# Mutating a minibinder against a Natrialba DNA-binding protein

The target was a DNA-binding protein from Natrialba, or possibly one domain of it.

Target sequence: MRVFRDGTSLELDYVDGDIDELVAELEDGPDYVQYEVCERDGRQGYVYIRGRPDEHLCRLYELLGTHSLLIDLPIRFGGGSDVTVRIVGYERGLSDAYQAFPEEIRAQTTIEQVGTYIPDAPEMQTLLTPRQREVIEAAVAVGYYATPRTATAIDVAERVGCARSTASEHLRNSEARLMTAVSASSQAE

Starting binder sequence: MLFEFELTIRRVDGGLYIELSSGGETIYIIRNDDDDDNDEILEKFLSLFFSEFTTRRIMKRLR

The two are predicted to dock like this:
Amino acid sequence: MRVFRDGTSLELDYVDGDIDELVAELEDGPDYVQYEVCERDGRQGYVYIRGRPDEHLCRLYELLGTHSLLIDLPIRFGGGSDVTVRIVGYERGLSDAYQAFPEEIRAQTTIEQVGTYIPDAPEMQTLLTPRQREVIEAAVAVGYYATPRTATAIDVAERVGCARSTASEHLRNSEARLMTAVSASSQAE
Amino acid sequence: MLFEFELTIRRVDGGLYIELSSGGETIYIIRNDDDDDNDEILEKFLSLFFSEFTTRRIMKRLR
């Protein structure tokens, strides 16, 4: 979506399956809505739509600009009921933009991470130095954290190639960092 | 780091359901908090990204 200085907007849609229905809706729309069907192949194709942005769309463009985000065209109306749009930007920009949403929307929604990356929360392993991470992984592998415990700090030290006292120090420091982070995360207020 | 996300808007069990994915893997899900049907919150959310005309088209498609 792009908004021009004369108060008009341009949208590009890709429609798979129902382009005739979109055209019918555009014909029934306000007089200022103009459109052009491009690259049509049967019931699918691209449609340019010229219209007017409302107050919300203008606010969105300000929000996106503030957080260095771009909505990339086209808006895709796929073969199912899904609607997709591409967003390009920096990871922090996505988090900041969500935090700037109106409170009524944020109060009624939840954002959950279900993938392998957390843009604003410290990753538990990123709290550890590479050496600390190596030591914790070795400790898990030899059974140091098993119940009942099947290994000692000596076994951890042998696996990582350091003195027992060094391994014990790394384990203690790593545990302290992880447990502090877990405690702070659970108190999210 | 510059990231490219695909934002997929769909309806599941009477409400807002939006996936943000990268490289074909879903990373974030945004959904309404309640189990109750809430077309109002879905429409309000869509109105942040789309004109009234486009929002109406998306709501119709998601029904």
């Amino acid at each position: 979506m792009r908004v021009f200085r004369d108060g008009t907007s341009l949208e590009l849609d890709y429609v798979d399956g129902d382009i005739d229905e979109l055209v019918a809706e555009l014909e029934d729309g306000p007089d200022y809505v103009q459109y052009e069907v491009c690259e049509r192949d049967g019931r699918q194709g691209y449609v340019y739509i010229r219209g007017r942005p409302d107050e919300h769309l203008c606010r969105l463009y300000e929000l996106l600009g503030t957080h260095s985000l771009l909505i990339d065209l086209p808006i895709r109306f796929g073969g199912g009921s899904d609607v997709t749009v591409r967003i390009v930007g920096y990871e922090r920009g996505l988090s900041d933009a969500y935090q700037a949403f109106p409170e009524e929307i944020r109060a009624q929604t939840t954002i959950e991470q279900v993938g392998t990356y957390i843009p604003d929360a410290p990753e538990m392993q990123t709290l550890l130095t590479p050496r600390q991470r190596e030591v914790i992984e070795a400790a898990v592998a030899v059974g140091y954290y098993a119940t009942p415990r099947t290994a000692t700090a000596i076994d951890v030290a042998e696996r990582v190639g350091c003195a027992r006292s060094t391994a014990s120090e790394h384990l203690r420091n790593s545990e302290a960092r992880l447990m502090t982070a877990v405690s702070a995360s659970s108190q999210a207020e | 780091m510059l990231f490219e996300f695909e934002l997929t808007i769909r309806r599941v069990d009477g409400g807002l359901y939006i996936e943000l994915s990268s490289g074909g893997e879903t990373i974030y899900i945004i959904r309404n908090d309640d189990d109750d049907d809430n077309d109002e919150i879905l429409e309000k959310f869509l109105s942040l990204f789309f004109s009234e005309f486009t929002t109406r088209r998306i709501m119709k498609r998601l029904r």

All structures and outcomes here were predicted by computation, and none was measured.

Variant 1. The F3->K/E52->S variant's predicted affinity for the target was higher than that of the starting design. In the binder's first strand, K3 kept the backbone hydrogen bond to target G89 and the contact with Y117, and added a salt bridge to E123. In the second helix, S52 gained a further hydrogen bond to target D54, plausibly helped by the removal of a negative charge beside that aspartate. This comparison could not divide the credit, and both mutations entered the working design.

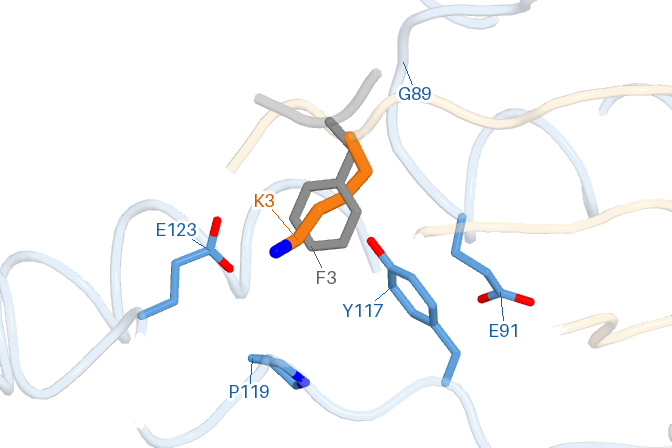
F3->K near target G89, Y117 and E123, with the old side chain gray, the new one orange and target residues blue. The close-ups each come from a single predicted structure, whose polar contacts are dashed; some don't hold up in repeat predictions, and the text doesn't count them.

Variant 2. For S52->N/R57->L, modelled binding held about steady. N52 exchanged the hydrogen bonds to target D54 for contact with H56. Further along the second helix, L57 gave up arginine's salt bridges to target E11 and D13, stayed against L22 and F77, and reached E25. The new contacts may have offset the lost polar ones. Neither mutation was kept.

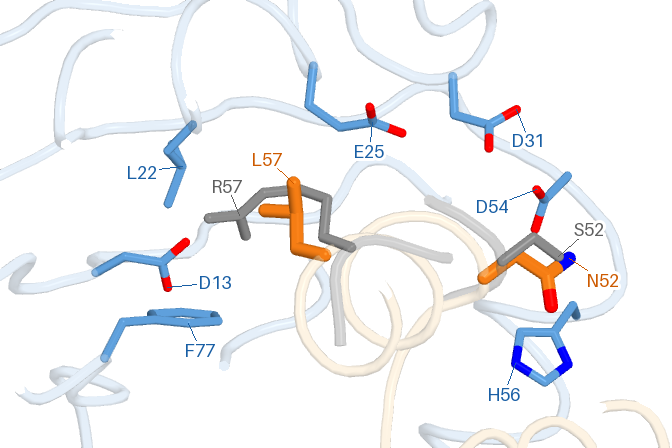
S52->N/R57->L among target D13, L22, E25, D54, H56 and F77.

Variant 3. Our model suggested that F5->G/L7->M severely hindered recognition of the target. In the first strand, F5 had lain against target Y90, E91, L94 and Y117, and L7 against V85 and I87, while their backbones paired with the target's strand. The variant could not be placed on the target with any confidence. Glycine removes the whole ring and favors strands poorly, making it the likelier cause, though it was never tried alone. The pair was discarded.

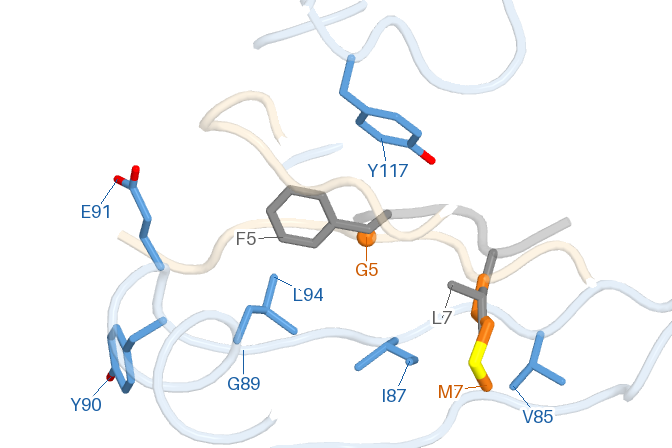
F5->G/L7->M with target V85, I87, Y90, L94 and Y117.

Variant 4. Against the target, L7->M/I29->R made for an essentially unchanged binder in the predictions. M7 reproduced leucine's contacts with target V85 and I87, which strengthened the suspicion that glycine had caused the previous loss. In the third strand, R29 preserved the backbone bond to target E112 and the contact with V114, perhaps because arginine's long stem can substitute for a hydrophobic side chain. The working design stayed as it was.

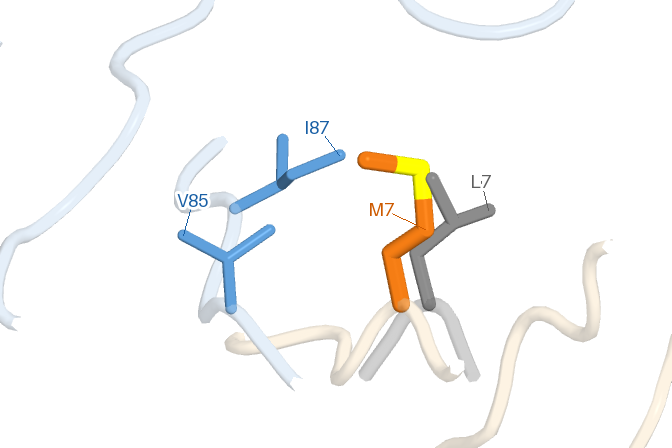
L7->M beside target V85 and I87.

Variant 5. Once L48->V/R61->F was introduced, the design became a tighter binder in the model. In the first helix, the smaller V48 still touched target F101 but no longer P102 or I105. Near the end of the second helix, R61 had rested against target F77, whereas F61 also reached S81 and V83. An aromatic ring should suit that largely nonpolar patch, although neither mutation was tested separately. Both were carried forward.

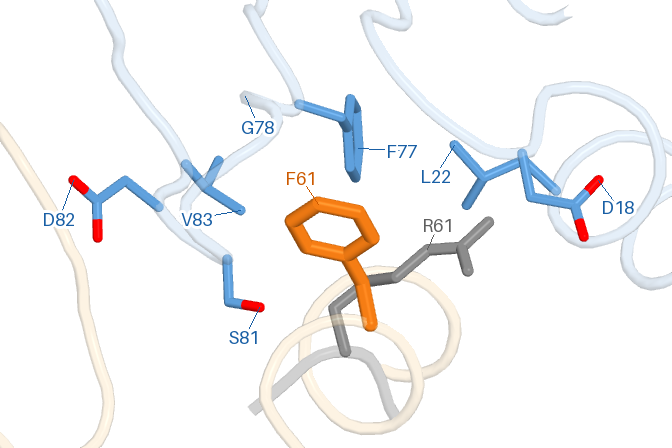
R61->F near target L22, F77, S81 and V83.

Variant 6. When I30->M/F49->Y was introduced, what we saw was looser predicted binding. M30, in the third strand, touched target Y98, T109 and I111 just as isoleucine had. Y49, in the first helix, added target L60 and L63 to its contact with F101, while binder D36 and S51 lost contacts elsewhere. Placing a hydroxyl among leucines may have been costly, as may methionine's flexibility, but the contacts did not settle the cause. Both were dropped.

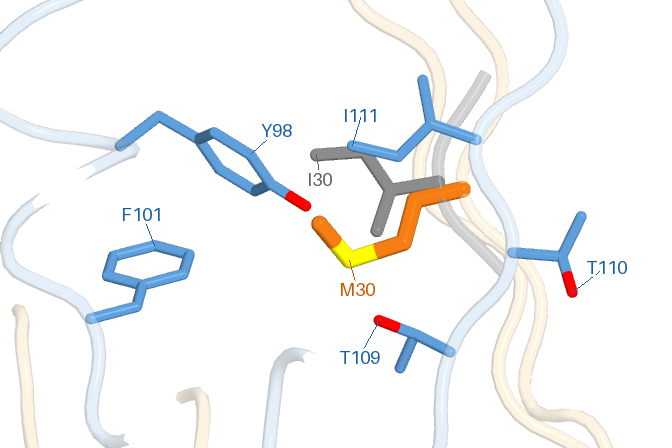
I30->M beside target Y98, T109 and I111.

Variant 7. The I27->T/V48->T variant's computed affinity was far lower than that of the working design. I27 had joined the third strand to target V114 and G115 through backbone hydrogen bonds, but T27 only grazed that region. In the following loop, binder D33 lost its bonds to target Q108 and T110. T48 remained against target F101. Both mutations put a hydroxyl in place of hydrocarbon, and the third strand appeared to loosen. They were not retained.

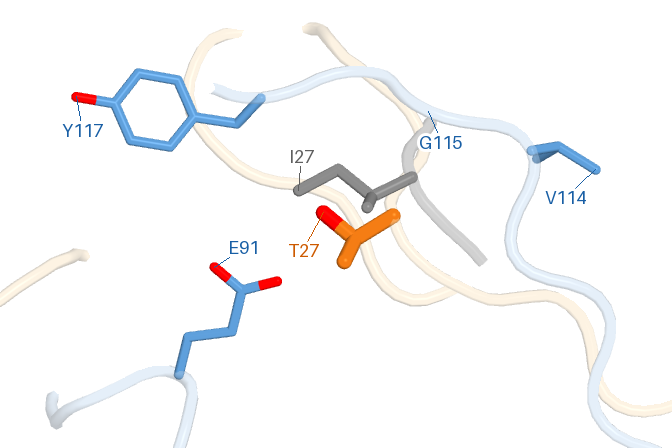
I27->T near target E91, V114, G115 and Y117.

Variant 8. For I29->E, predicted binding was lower. The backbone bond to target E112 and the contact with V114 disappeared, and the new carboxylate sat near that of E112. Since arginine had been tolerated here in variant 4, repulsion between negative charges was a better explanation than the loss of isoleucine itself. I29 stayed.

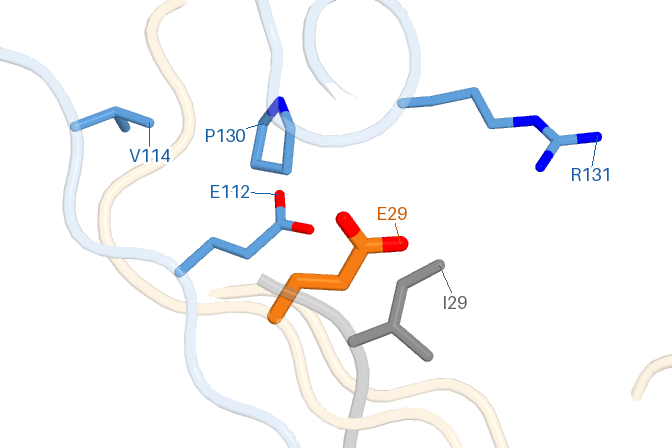
I29->E with target E112 and V114.

Variant 9. Our model suggested that K3->F, a return to the starting residue, hindered recognition of the target. Either residue made the backbone bond to target G89, and the earlier salt bridge to E123 was not evident in the current working design, so local contacts explained little. More distant ones shifted, with binder I30 leaving target Y98. Still, this isolated reversal supported lysine as a contributor in variant 1, and K3 remained.

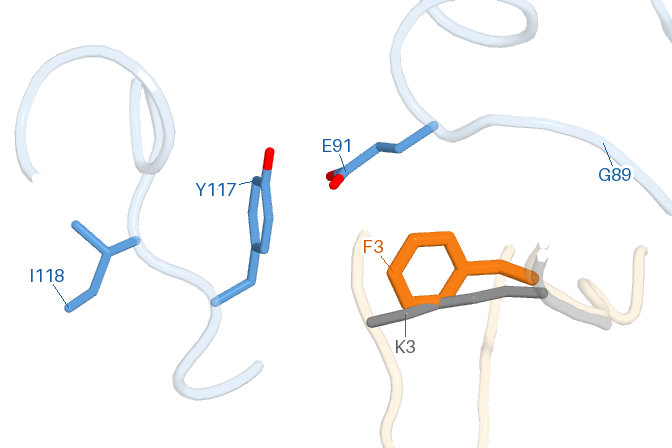
K3->F near target G89, E91, Y117 and I118.

Variant 10. Against the target, I27->S made for a worse binder by prediction. S27 held the backbone bond to target V114 but lost the one to G115, and binder D33 again let go of target Q108. Together with variant 7, this suggested that a bulky hydrophobic residue steadied the third strand better than a small polar one. I27 was retained.

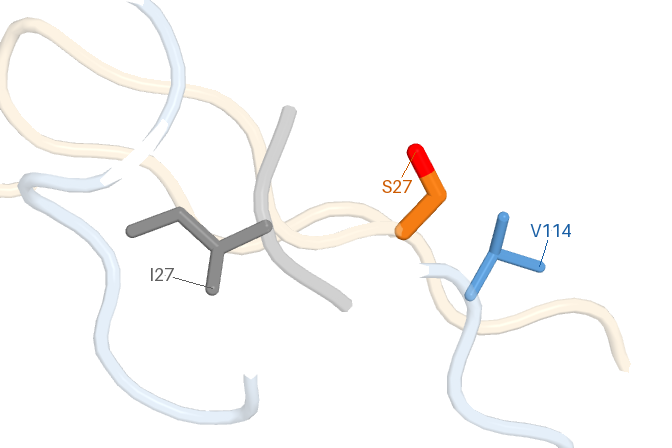
I27->S beside target V114, with the old binder laid onto the new pose.

Variant 11. Once E4->N was introduced, the design was predicted to bind neither more tightly nor more weakly. E4, in the first strand, had lain close to the like-charged target D72. Asparagine removed that pairing but only brushed target R86, I87 and V88. Relieving an apparent repulsion was evidently not enough, and the mutation was left out.

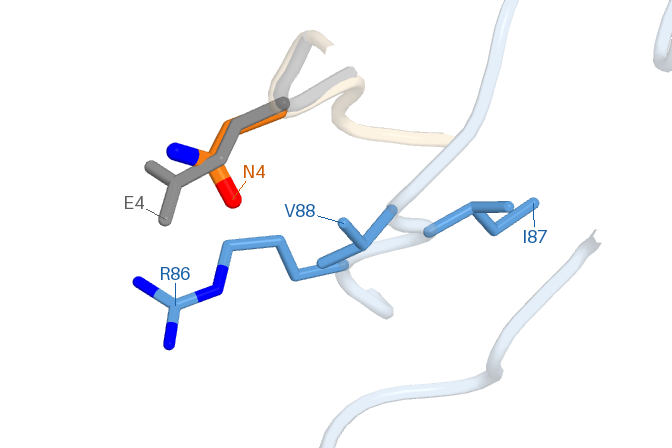
E4->N near target R86, I87 and V88.

Variant 12. With M1->L/R31->Q, we saw looser modelled binding. The binder's terminal methionine had touched target D120, whereas leucine made only glancing contact with G89 and Y90. Q31 kept the third strand's backbone bond to target T110, though binder I27 lost its bond to G115. Glutamine also could not form the salt bridge that R31 made with target E112 in some models. Either mutation could have been responsible, and neither was adopted.

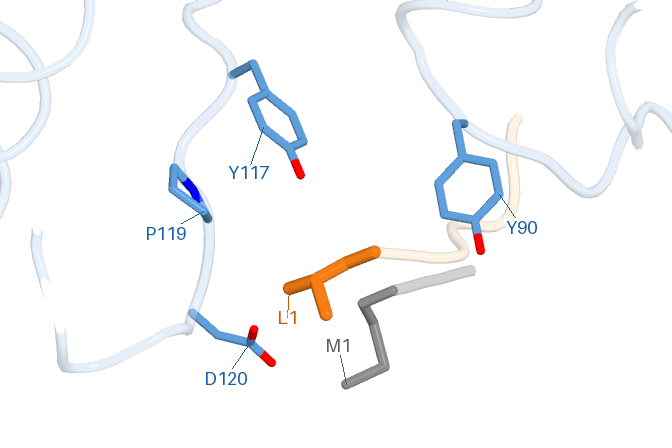
M1->L with target Y90, Y117, P119 and D120.

Variant 13. The D36->K variant's expected affinity was about the same as that of the working design. D36, in the loop after the third strand, had touched target Q108, while K36 found no lasting partner. That even a charge reversal mattered so little suggested a peripheral position. D36 stayed.

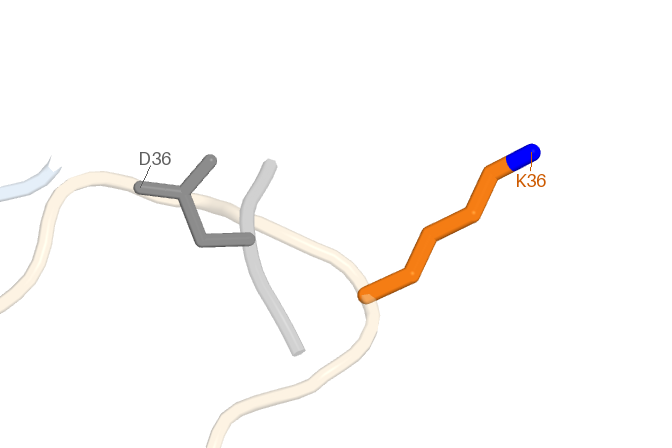
D36->K, with the old binder laid onto the new pose and no target residue close enough to be drawn.

Variant 14. For L2->P/S51->P, predicted binding to the target was higher. P2, just before the first strand, added target V88 to the existing contacts with G89 and Y90. P51, in the loop between the helices, kept target D54 and L57 and reached the target's M1. Proline restricts the backbone, so it may have held these loops in suitable shapes while supplying nonpolar surface. Both mutations joined the working design, with their separate shares unresolved.

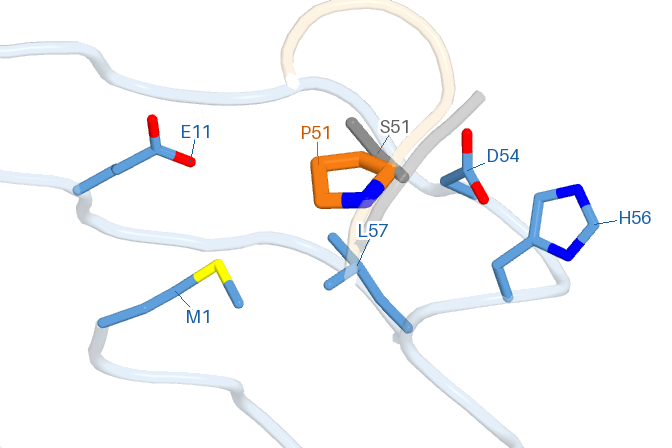
S51->P near target M1, D54 and L57.

Variant 15. Our model suggested that P2->F/F53->Y had little effect on recognition of the target. F2 touched target V88, G89 and Y90, as proline had. In the second helix, F53 had lain against target D31, I49 and G51. Y53 kept D31, traded the others for L26, and formed a hydrogen bond to target S9. A flat result from paired mutations could conceal opposing effects. The pair was not taken up.

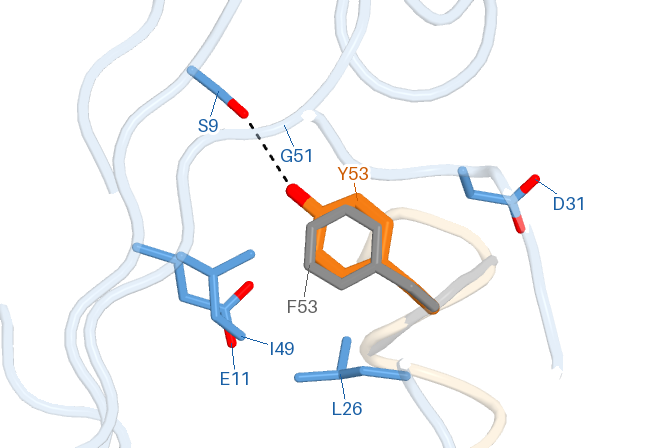
F53->Y among target S9, L26, D31, I49 and G51.

Variant 16. Against the target, F53->Y alone made for a better predicted binder. The ring left target D31, I49 and G51 for the hydrophobic L26 and V33. No hydrogen bond to S9 appeared this time, so a better seat for the ring was the more plausible reason. The comparison also implied that P2->F had cancelled the benefit in variant 15, supporting proline at position 2. Y53 was carried forward.

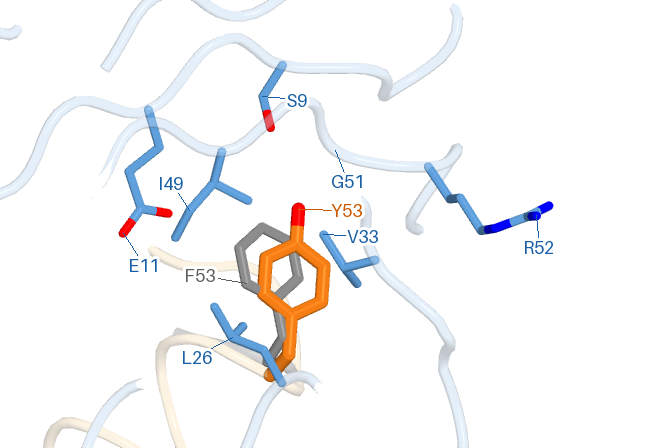
F53->Y with target L26, V33, I49 and G51.

Variant 17. Once E19->K/N32->D was introduced, the design became a much weaker binder in the model. Position 19, in the second strand, had no stable target contact before or after, and position 32, in the third, only skimmed target Q108. Yet binder T26, I27 and I30 lost contacts with target V114, G115 and I111, respectively. The altered charges may have disturbed the binder's own sheet, but direct contacts did not account for the loss. Both mutations were rejected.

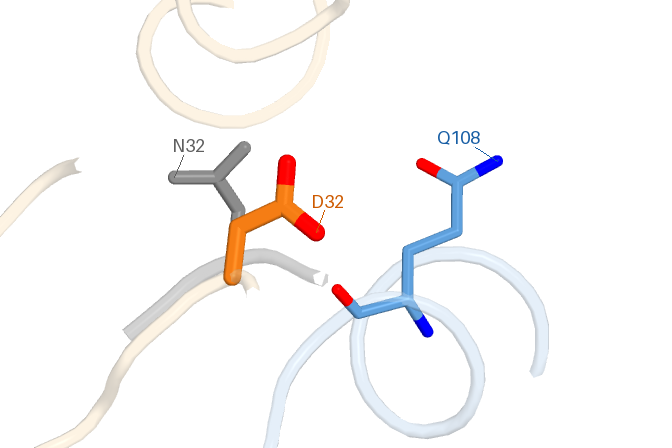
N32->D beside target Q108, with the old binder laid onto the new pose.

Variant 18. When F50->L was introduced, we saw roughly steady predicted binding. F50, between the helices, had nestled against target I75 and V85. L50 lost those contacts but made a backbone hydrogen bond to target H56, and binder R10 and R31 formed salt bridges with target D82 and E112. These gains may have balanced the smaller side chain. F50 remained.

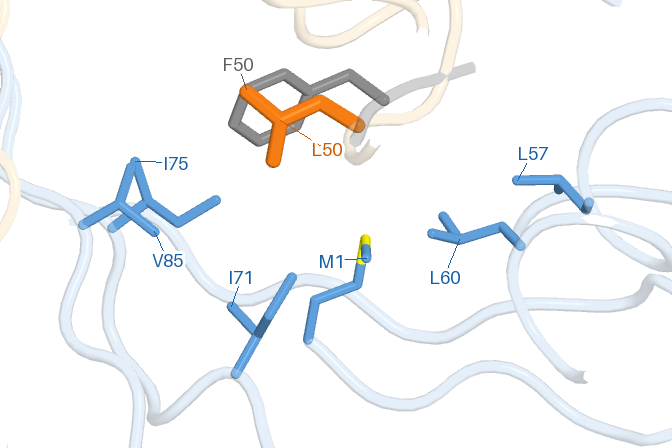
F50->L near target L57, I71, I75 and V85.

The best design overall was variant 16, which combined L2->P/F3->K/L48->V/S51->P/E52->S/F53->Y/R61->F. It had a confidently modelled interface and was predicted to bind far better than the starting design.

Final sequence: MPKEFELTIRRVDGGLYIELSSGGETIYIIRNDDDDDNDEILEKFLSVFFPSYTTRRIMKFLR

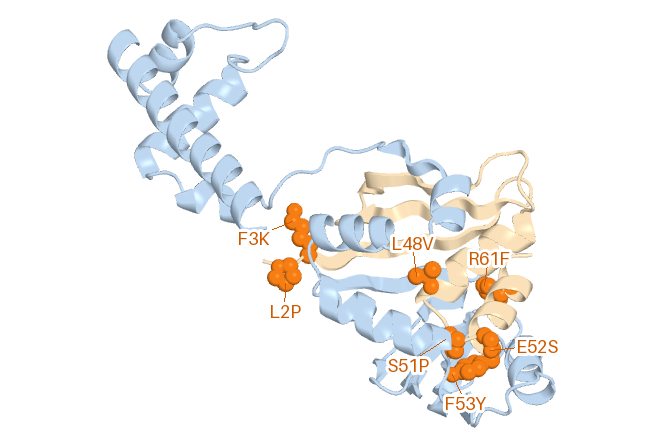
The whole final complex, with the target pale blue, the binder pale orange and side chains that differ from the start as orange spheres.

The predictions favored a binder that paired backbones with two target strands: binder positions 3, 5, 7 and 9 along target V83 to G89, and positions 27, 29 and 31 along T110 to G115. Designs fared best with phenylalanine at 5 against target Y90 and L94, leucine or methionine at 7, and isoleucine at 27. Lysine was preferred to phenylalanine at 3. On the helical side, the model favored tyrosine at 53 against target L26 and V33. Phenylalanine at 61 against target F77 and V83, prolines at 2 and 51, valine at 48 and serine at 52 each arrived in a favorable pair.

The predictions argued against small polar residues at 27, a negative charge at 29 beside target E112, and probably glycine at 5. They also warranted caution with the paired changes at 30 and 49, at 1 and 31, and especially at 19 and 32, where residues that hardly met the target still mattered.